# Nanobody design against the chaperone TorD

The target is the cytoplasmic chaperone TorD from Gammaproteobacteria.

Target sequence: MTREEALNTAVKIVGGQTALANALSVKTGRGIRQQHIWNWLNRDGGLPAAYAPLVQSLCEEYGGSISCHDLCPEFYPMGASEPVSAN

Starting nanobody, numbered sequentially along the chain: QVQLVESGGGLVQAGGSLRLSCAASGRTDNILAAGWFRQAPGKEREFVAVVLLLVGRTDYAHSVKGRFTISRDNAKNTVYLQMNSLKPEDTAVYYCAVEYGLDTGGYITYWGQGTQVTVSS

Co-folded model of the target and the binder:
């Protein structure tokens, strides 16, 4: 799956681009807006690696599963970190 | 734009230590993450360590946990990799990378040119 597909899966798990932006804003203390999510999906080629662990954790809170590897494979190659982010 | 200057590579005996440095210059006001990767001859590039500056988290590849420490000097915009208890299998070209956030909410990943680390038995 592409980075963009992984981010879109995370958006669906969390309940929309605005919901994801709000949740990330709470977790980081930064003003993350729906437009940032849209840009990541449509212009930037995926989620910034800095947010990957937060998005993984948020998806787990919503009962879903998307890994740092799925979101940012260049920073989190499969099998590079142990334990592998999953569940 | 961000320029990365790597230093600290070299030849060291097994069991020894090295400290790699990656100095960032240019637009450094919104670096989101910084990390180290390595590539040995005939192998794929592999993740070594990252510091995620938004949340203050560090992560390491399993093969280096307990031996390597990533750290940052905020005043100097420099990221370090302290490598202890070095093994011959740590021999590789080590690359620094940073993720820089743009005002539009986008980001750019910058890579250094790499520094050679050679660990002799």
């Amino acid at each position: 799956m592409t980075r963009e597909e992984a981010l879109n899966t995370a958006v669906k798990i969390v309940g929309g681009q605005t919901a994801l932006a709000n949740a990330l804003s709470v977790k980081t203390g930064r003003g993350i807006r729906q437009q940032h999510i849209w840009n990541w999906l449509n212009r930037d080629g995926g989620l910034p690696a800095a947010y990957a662990p937060l998005v993984q954790s948020l998806c787990e809170e919503y009962g879903g599963s998307i890994s740092c590897h799925d979101l940012c494979p260049e920073f989190y190659p499969m099998g590079a970190s142990e334990p592998v982010s999953a569940n | 734009q961000v320029q990365l200057v790597e230093s600290g590579g070299g030849l060291v005996q097994a069991g020894g230590s090295l400290r790699l440095s990656c100095a960032a210059s240019g637009r450094t006001d919104n670096i989101l993450a910084a990390g180290w990767f390595r590539q040995a001859p005939g192998k794929e590039r592999e993740f070594v360590a990252v510091v995620l500056l938004l949340v203050g988290r560090t992560d390491y590849a399993h093969s280096v946990k307990g031996r390597f420490t990533i750290s940052r000097d905020n005043a100097k915009n420099t990221v370090y990799l302290q490598m202890n208890s070095l093994k011959p299998e740590d021999t590789a070209v080590y690359y620094c990378a940073v993720e820089y956030g743009l005002d539009t909410g986008g980001y750019i990943t910058y890579w250094g040119q790499g520094t050679q680390v050679t660990v002799s038995s």

All structures and binding effects here were computed rather than measured, and may be mistaken.

## CDR2 and the surface around target Ala50

Leu52Asn replaced a CDR2 leucine that rested on target Pro53. The variant came out ahead in the prediction and became the incumbent. Asn52 lay against target Ala50 and hydrogen-bonded to its backbone, suggesting that a short amide suits a spot where the target offers a polar main-chain partner.

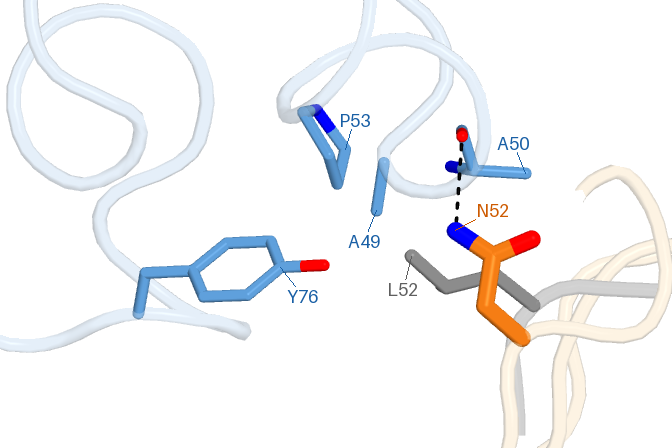
Leu52Asn near target Ala50, Pro53 and Tyr76, with the old side chain gray, the new one orange and target residues blue. Dashes in these pictures mark polar contacts in a single prediction; the discussion ignores those that don't recur across predictions.

Leu54Tyr and Glu99Ile came together. Binder Leu54 had touched target Thr28, Arg30, Ala50 and Tyr51, while Glu99 in CDR3 lay on target Pro48 and Ala49 and hydrogen-bonded to the backbone of Ala49 and Ala50. The variant scored far below the incumbent, with no reliable binding pose. Isoleucine cannot make those bonds and tyrosine may have been too bulky, but the effects could not be separated.

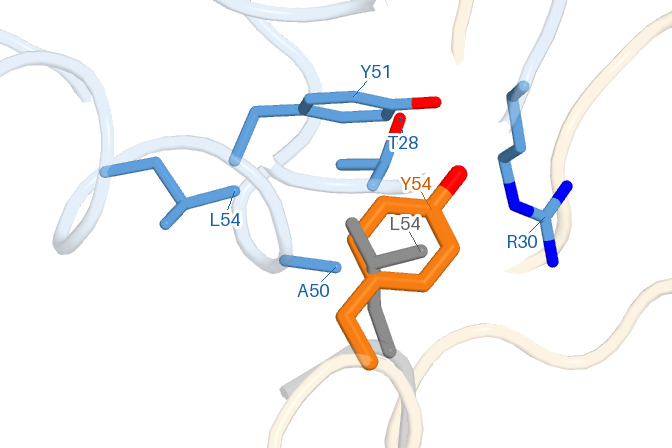
Leu54Tyr laid onto the earlier pose, with target Thr28, Arg30, Ala50 and Tyr51.

Leu54Pro altered the same leucine, paired with Gly106Tyr at a CDR3 glycine that grazed target Asp44. The modelled interaction got weaker. Pro54 retained only target Arg30, Tyr106 leaned on target Arg43 and Asp44, and the nanobody shifted. Either substitution could have distorted its loop, since both restrict the backbone.

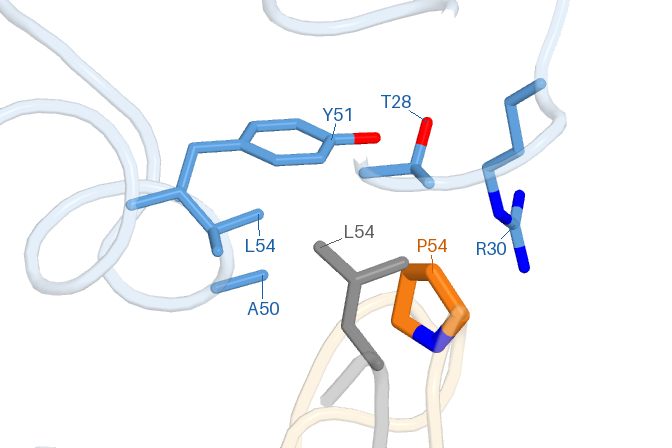
Leu54Pro beside target Thr28, Arg30, Ala50 and Tyr51.

## Target Phe75, Arg43 and the Ala50 surface

Ala33Leu enlarged a CDR1 residue that only just reached target Ala50 and Phe75. It was predicted to stabilize the complex and was kept. Leu33 settled against target Ala49, Ala50 and Phe75, probably filling a hydrophobic gap that a methyl group had left open.

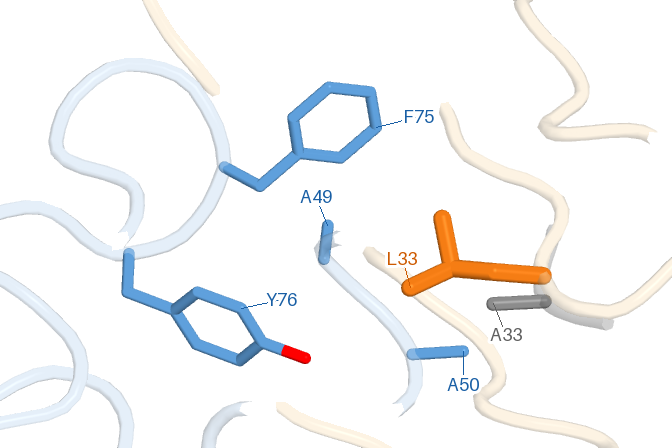
Ala33Leu with target Ala49, Ala50, Phe75 and Tyr76.

The next variant combined Leu54Pro, at the leucine spanning target Thr28, Arg30, Ala50 and Tyr51, with Thr104Ser, at a CDR3 residue brushing target His36 and Asn39. It came out behind in the prediction. Ser104 remained loosely engaged, and Pro54 hardly reached even target Arg30. Lost packing at position 54 was the likelier cause, though proline was not tested alone.

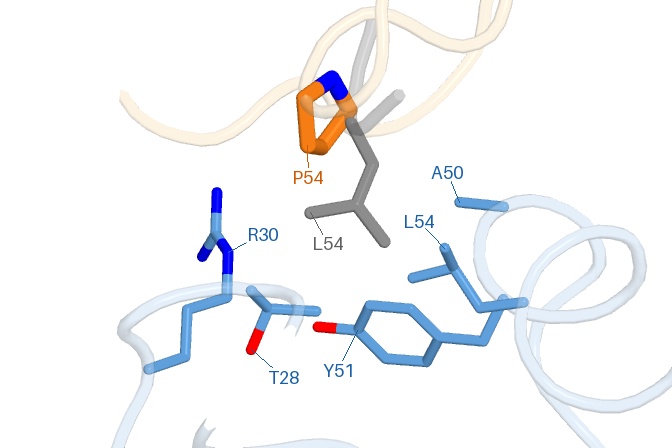
Leu54Pro with target Thr28, Arg30, Ala50 and Tyr51.

Arg57Lys changed a CDR2 residue lying on target Pro53, and Thr104Asp changed the threonine near target His36 and Asn39. The pair scored above the incumbent, and both were carried forward. Lys57 had no lasting contact, whereas Asp104 formed a salt bridge with target Arg43. That charge pairing was a plausible source of the gain, although neither mutation was isolated.

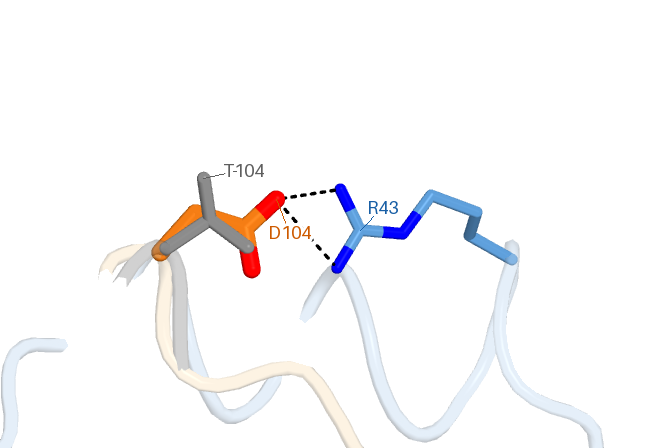
Thr104Asp and target Arg43.

Leu33Ala shortened the side chain on target Ala49, Ala50 and Phe75, while Leu54Val shortened the one on target Thr28, Arg30, Ala50 and Tyr51. Together they were computed to be unfavorable. Val54 still covered target Ala50 and Tyr51, but Ala33 scarcely reached Ala50, and binder Asn52 lost a hydrogen bond it had acquired to target Tyr76. Reopening the gap at position 33 probably contributed.

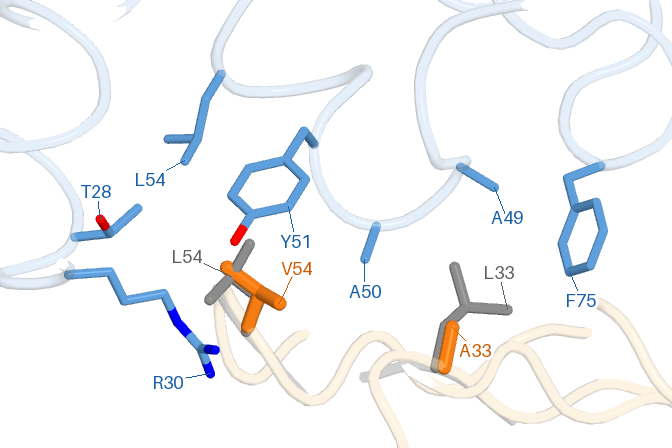
Leu33Ala and Leu54Val among target Arg30, Ala49, Ala50, Tyr51 and Phe75.

## The target loop from Asp44 to Pro48, and the CDR2 surface

Leu54Asp put a charge in place of the leucine against target Ala50 and Tyr51, and Tyr107Leu accompanied it. Tyr107 in CDR3 had hydrogen-bonded to target Arg3 and the backbone of Asp44 and Gly46, while also resting on Trp40, Leu47 and Pro48. The variant fell far behind in the prediction and had no dependable pose. Either the carboxylate on a largely nonpolar patch or the loss of the tyrosine's bonds could have been responsible.

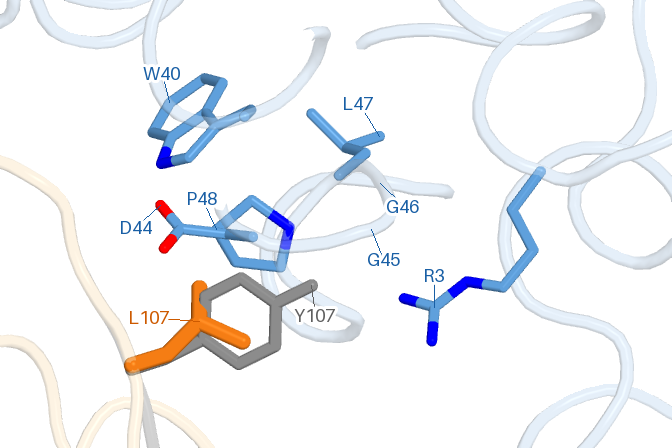
Tyr107Leu beside target Arg3, Trp40 and the loop from Asp44 to Pro48.

Asn52Arg replaced the amide bonded to target Ala50 and Tyr76, and Tyr107Phe removed the hydroxyl from the tyrosine bonded to target Arg3, Asp44 and Gly46. The modelled interaction became much weaker. Arg52 lay on target Pro53, and Phe107 held only Leu47 and Pro48. The pose moved, breaking a salt bridge between framework Arg45 and target Glu74. Losing hydrogen bonds at both positions probably left the nanobody poorly anchored.

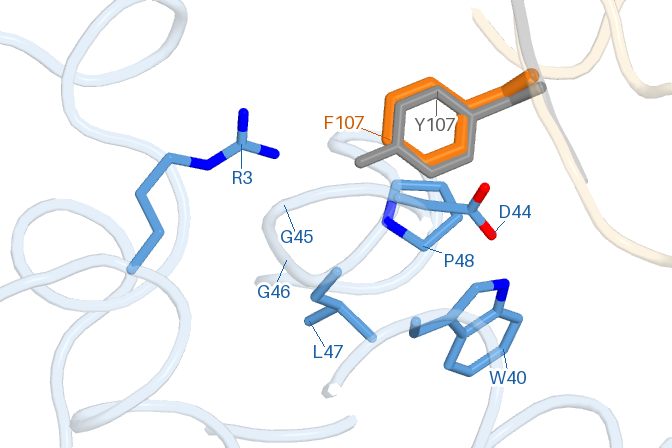
Tyr107Phe with target Arg3, Asp44, Gly46, Leu47 and Pro48.

Leu54Val, again trimming the leucine that reached target Thr28, Arg30, Ala50 and Tyr51, was joined by Thr109Val at a CDR3 residue skimming target Phe75. This variant came out ahead in the prediction and became the incumbent. Val54 kept target Ala50 and Tyr51, and Val109 packed against Phe75, where a methyl group probably suited the ring better than a hydroxyl. The gain belonged to the pair, but valine's tolerance here pointed to Leu33Ala as the earlier liability.

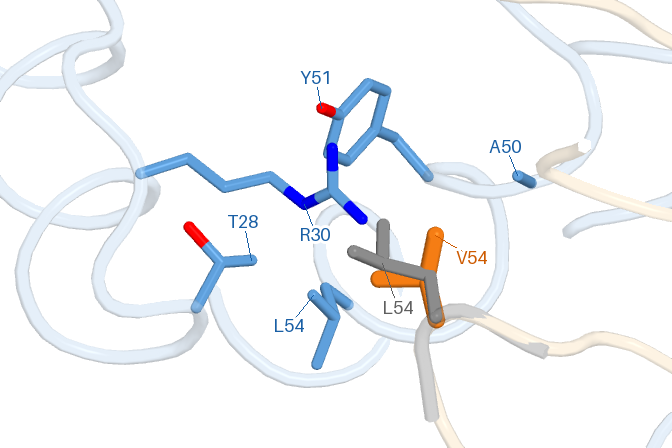
Leu54Val near target Thr28, Arg30, Ala50 and Tyr51.

Tyr107Ile alone replaced the tyrosine that bonded to target Arg3, Asp44 and Gly46 and lay on Leu47 and Pro48. It was predicted to destabilize the complex. Ile107 touched only target Pro48 and made none of the hydrogen bonds, suggesting that hydrophobic bulk could not stand in for the tyrosine's reach and polar tip.

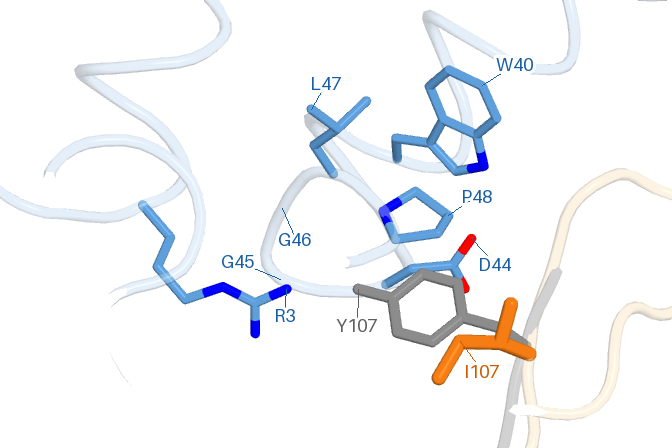
Tyr107Ile against target Arg3 and the loop from Asp44 to Pro48.

Gly106Ala added a methyl group where the glycine had brushed target Arg43 and Asp44. The variant scored level with the incumbent and was not adopted. Ala106 stayed just as marginal, apparently with room to fit but little to grip.

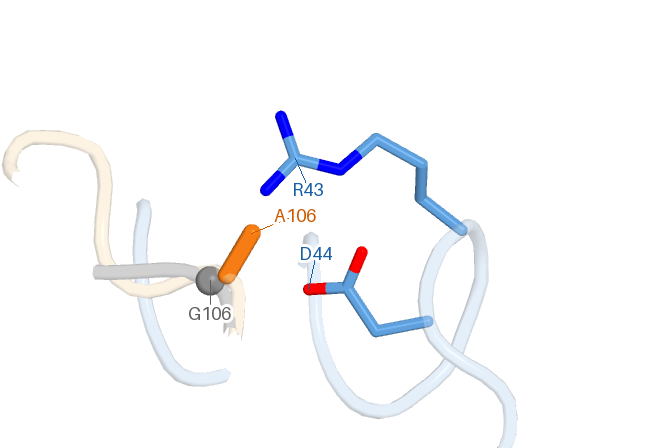
Gly106Ala near target Arg43 and Asp44.

Val54Arg changed the valine on target Ala50 and Tyr51, and Lys57Tyr changed a lysine in faint contact with target Glu82. The pair was computed to be strongly unfavorable. Tyr57 found target Pro53, but Arg54 left the valine's patch and sat against target Arg30. Repulsion between the arginines was a likely cost, though the tyrosine's share was unknown.

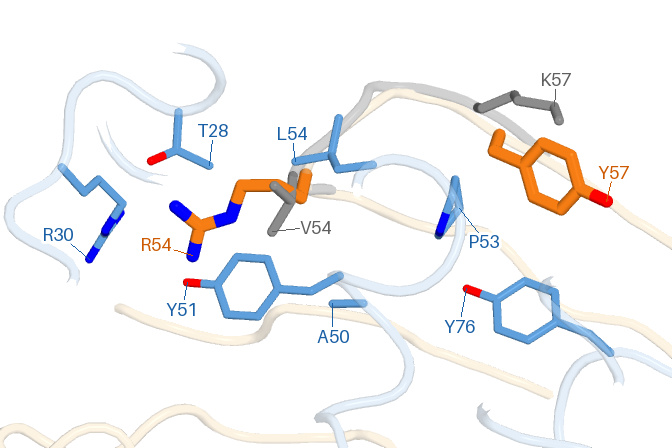
Val54Arg and Lys57Tyr with target Arg30, Ala50, Tyr51 and Pro53.

Gly106Leu and Tyr107Phe altered adjacent residues: the glycine beside target Arg43 and Asp44, and the tyrosine bonded to target Arg3, Asp44 and Gly46. The variant scored far below the incumbent. Phe107 lay on target Gly45, Leu47 and Pro48 without hydrogen bonds. Leu106 pressed on target Asn39 and Arg43, and binder Asp104 lost its salt bridge to Arg43. The added nonpolar contact apparently could not repay these polar losses.

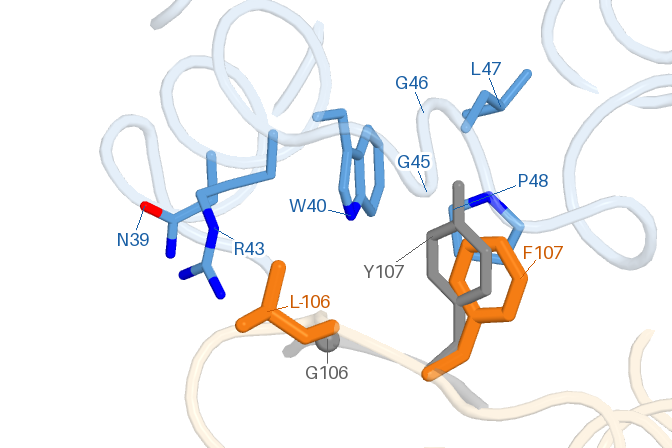
Gly106Leu and Tyr107Phe with target Asn39, Arg43, Gly45, Leu47 and Pro48.

## Target Tyr76 and the polar rim

Asn52Leu and Lys57Arg restored the starting residues, replacing the asparagine bonded to target Ala50 and Tyr76 and the lysine near target Glu82. The modelled interaction weakened. Leu52 returned to target Pro53, while Arg57 only grazed target Pro53, Leu54 and Ser85. The missing amide bonds offered the simplest explanation.

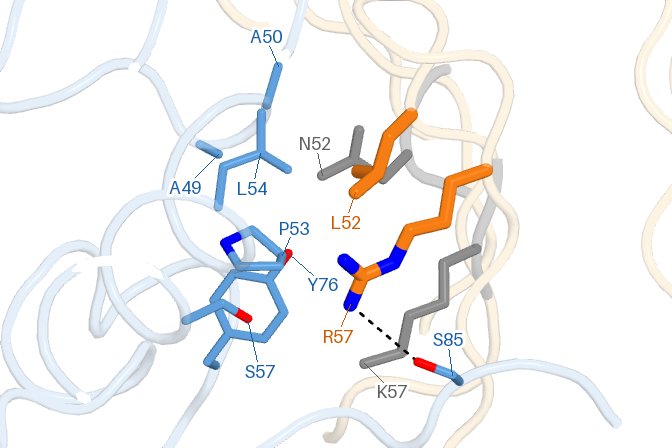
Asn52Leu and Lys57Arg near target Ala50, Pro53, Leu54, Tyr76 and Ser85.

Leu33Asn made the residue on target Ala49, Ala50 and Phe75 polar, and Gly105Thr replaced a CDR3 glycine whose backbone hydrogen-bonded to target Trp40. The combination was predicted to destabilize the complex greatly. Asn33 kept only target Ala50, and binder Val109 came off Phe75. Thr105 touched target Gln35 and His36 and bonded to Asn39 instead of Trp40. Poorer hydrophobic packing and a rearranged CDR3 may both have contributed.

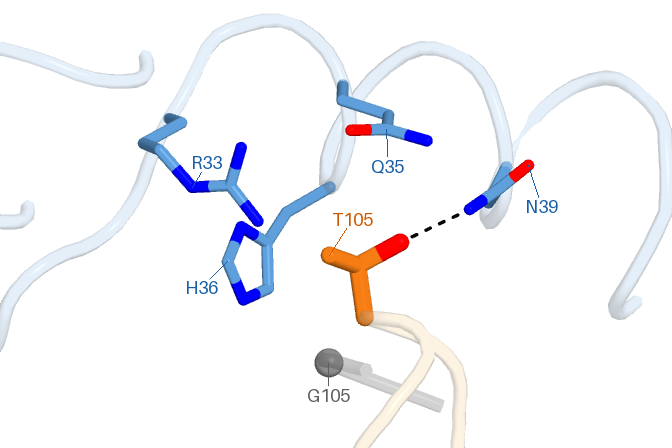
Gly105Thr beside target Gln35, His36 and Asn39.

Asn30Trp replaced a CDR1 asparagine that hydrogen-bonded to target Arg30. The prediction was essentially unchanged, and the incumbent stayed. Trp30 made no persistent contact, while binder Ala97 and Trp111 picked up target Phe75 and Glu74, respectively. The original bond may have been worth little, or these gains may have offset it.

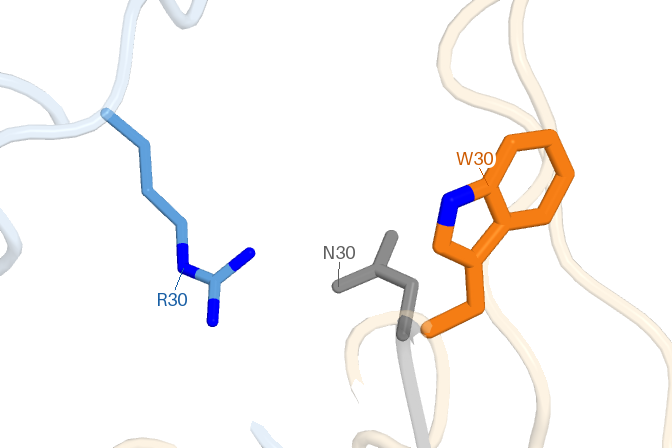
Asn30Trp and target Arg30.

Asn52Leu was then made by itself, removing the amide bonded to target Ala50 and Tyr76. It came out behind in the prediction. Leu52 again rested on target Pro53, and framework Phe37 and Phe47 lost target Glu74 and Phe75, respectively. The asparagine's bonds therefore seemed to help seat the neighboring surface as well.

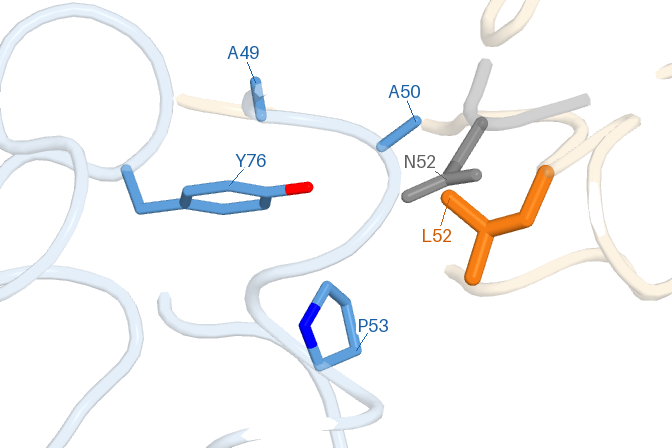
Asn52Leu with target Ala49, Ala50, Pro53 and Tyr76.

Gly106Ser placed a hydroxyl where the glycine skirted target Arg43 and Asp44. The variant scored about even with the incumbent and was not kept. Ser106 hydrogen-bonded to target Asp44, perhaps merely replacing a bond to water; the contacts did not explain the lack of gain.

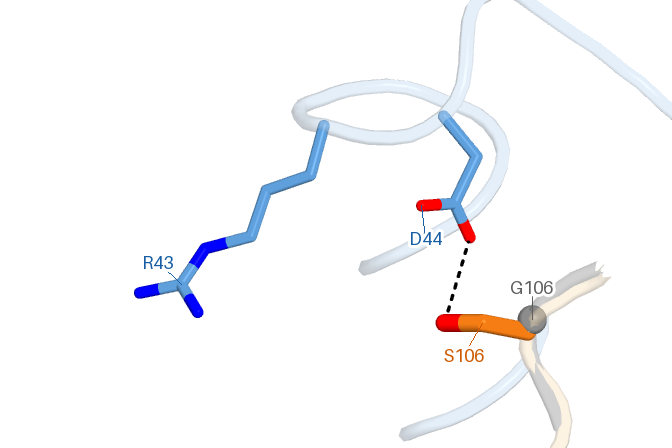
Gly106Ser beside target Arg43 and Asp44.

## The interface as a whole

The best design carried Ala33Leu, Leu52Asn, Leu54Val, Arg57Lys, Thr104Asp and Thr109Val. It came out far ahead of the start in the prediction, with a confidently modelled interface.

Final sequence: QVQLVESGGGLVQAGGSLRLSCAASGRTDNILLAGWFRQAPGKEREFVAVVNLVVGKTDYAHSVKGRFTISRDNAKNTVYLQMNSLKPEDTAVYYCAVEYGLDDGGYIVYWGQGTQVTVSS

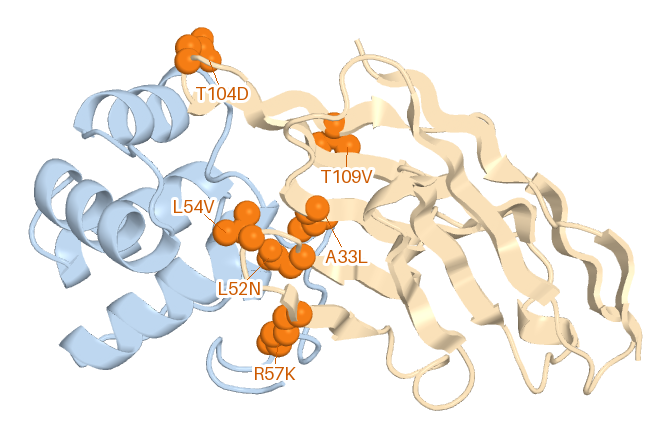
The final complex, with the target pale blue, the binder pale orange and side chains that differ from the start as orange spheres.

The predictions favored hydrophobic cover over target Ala49, Ala50 and Phe75. Leu33 had the clearest support, joined at Phe75 by Val109 and framework Phe37 and Phe47. At binder position 54, valine or leucine suited target Ala50 and Tyr51. Variants with proline, tyrosine, aspartate or arginine there all fell behind, though each carried another mutation.

They also favored precisely placed polar groups: Asn52 for the target's Ala50 backbone and Tyr76, and Tyr107 for its Arg3, Asp44 and Gly46. Every replacement of these residues scored lower. Asp104 opposite target Arg43, Glu99 at the Ala49 and Ala50 backbone, and Gly105 at Trp40 looked worth retaining on less direct evidence, as did the untested pairing of framework Arg45 with target Glu74.

Binder position 30 tolerated tryptophan, and position 106 tolerated alanine or serine, without predicted benefit. The predictions argued for avoiding large side chains at 106, a small or polar residue at 33, positive charge at 54 beside target Arg30, and above all any trade of the hydrogen bonds at 52 and 107 for nonpolar contact.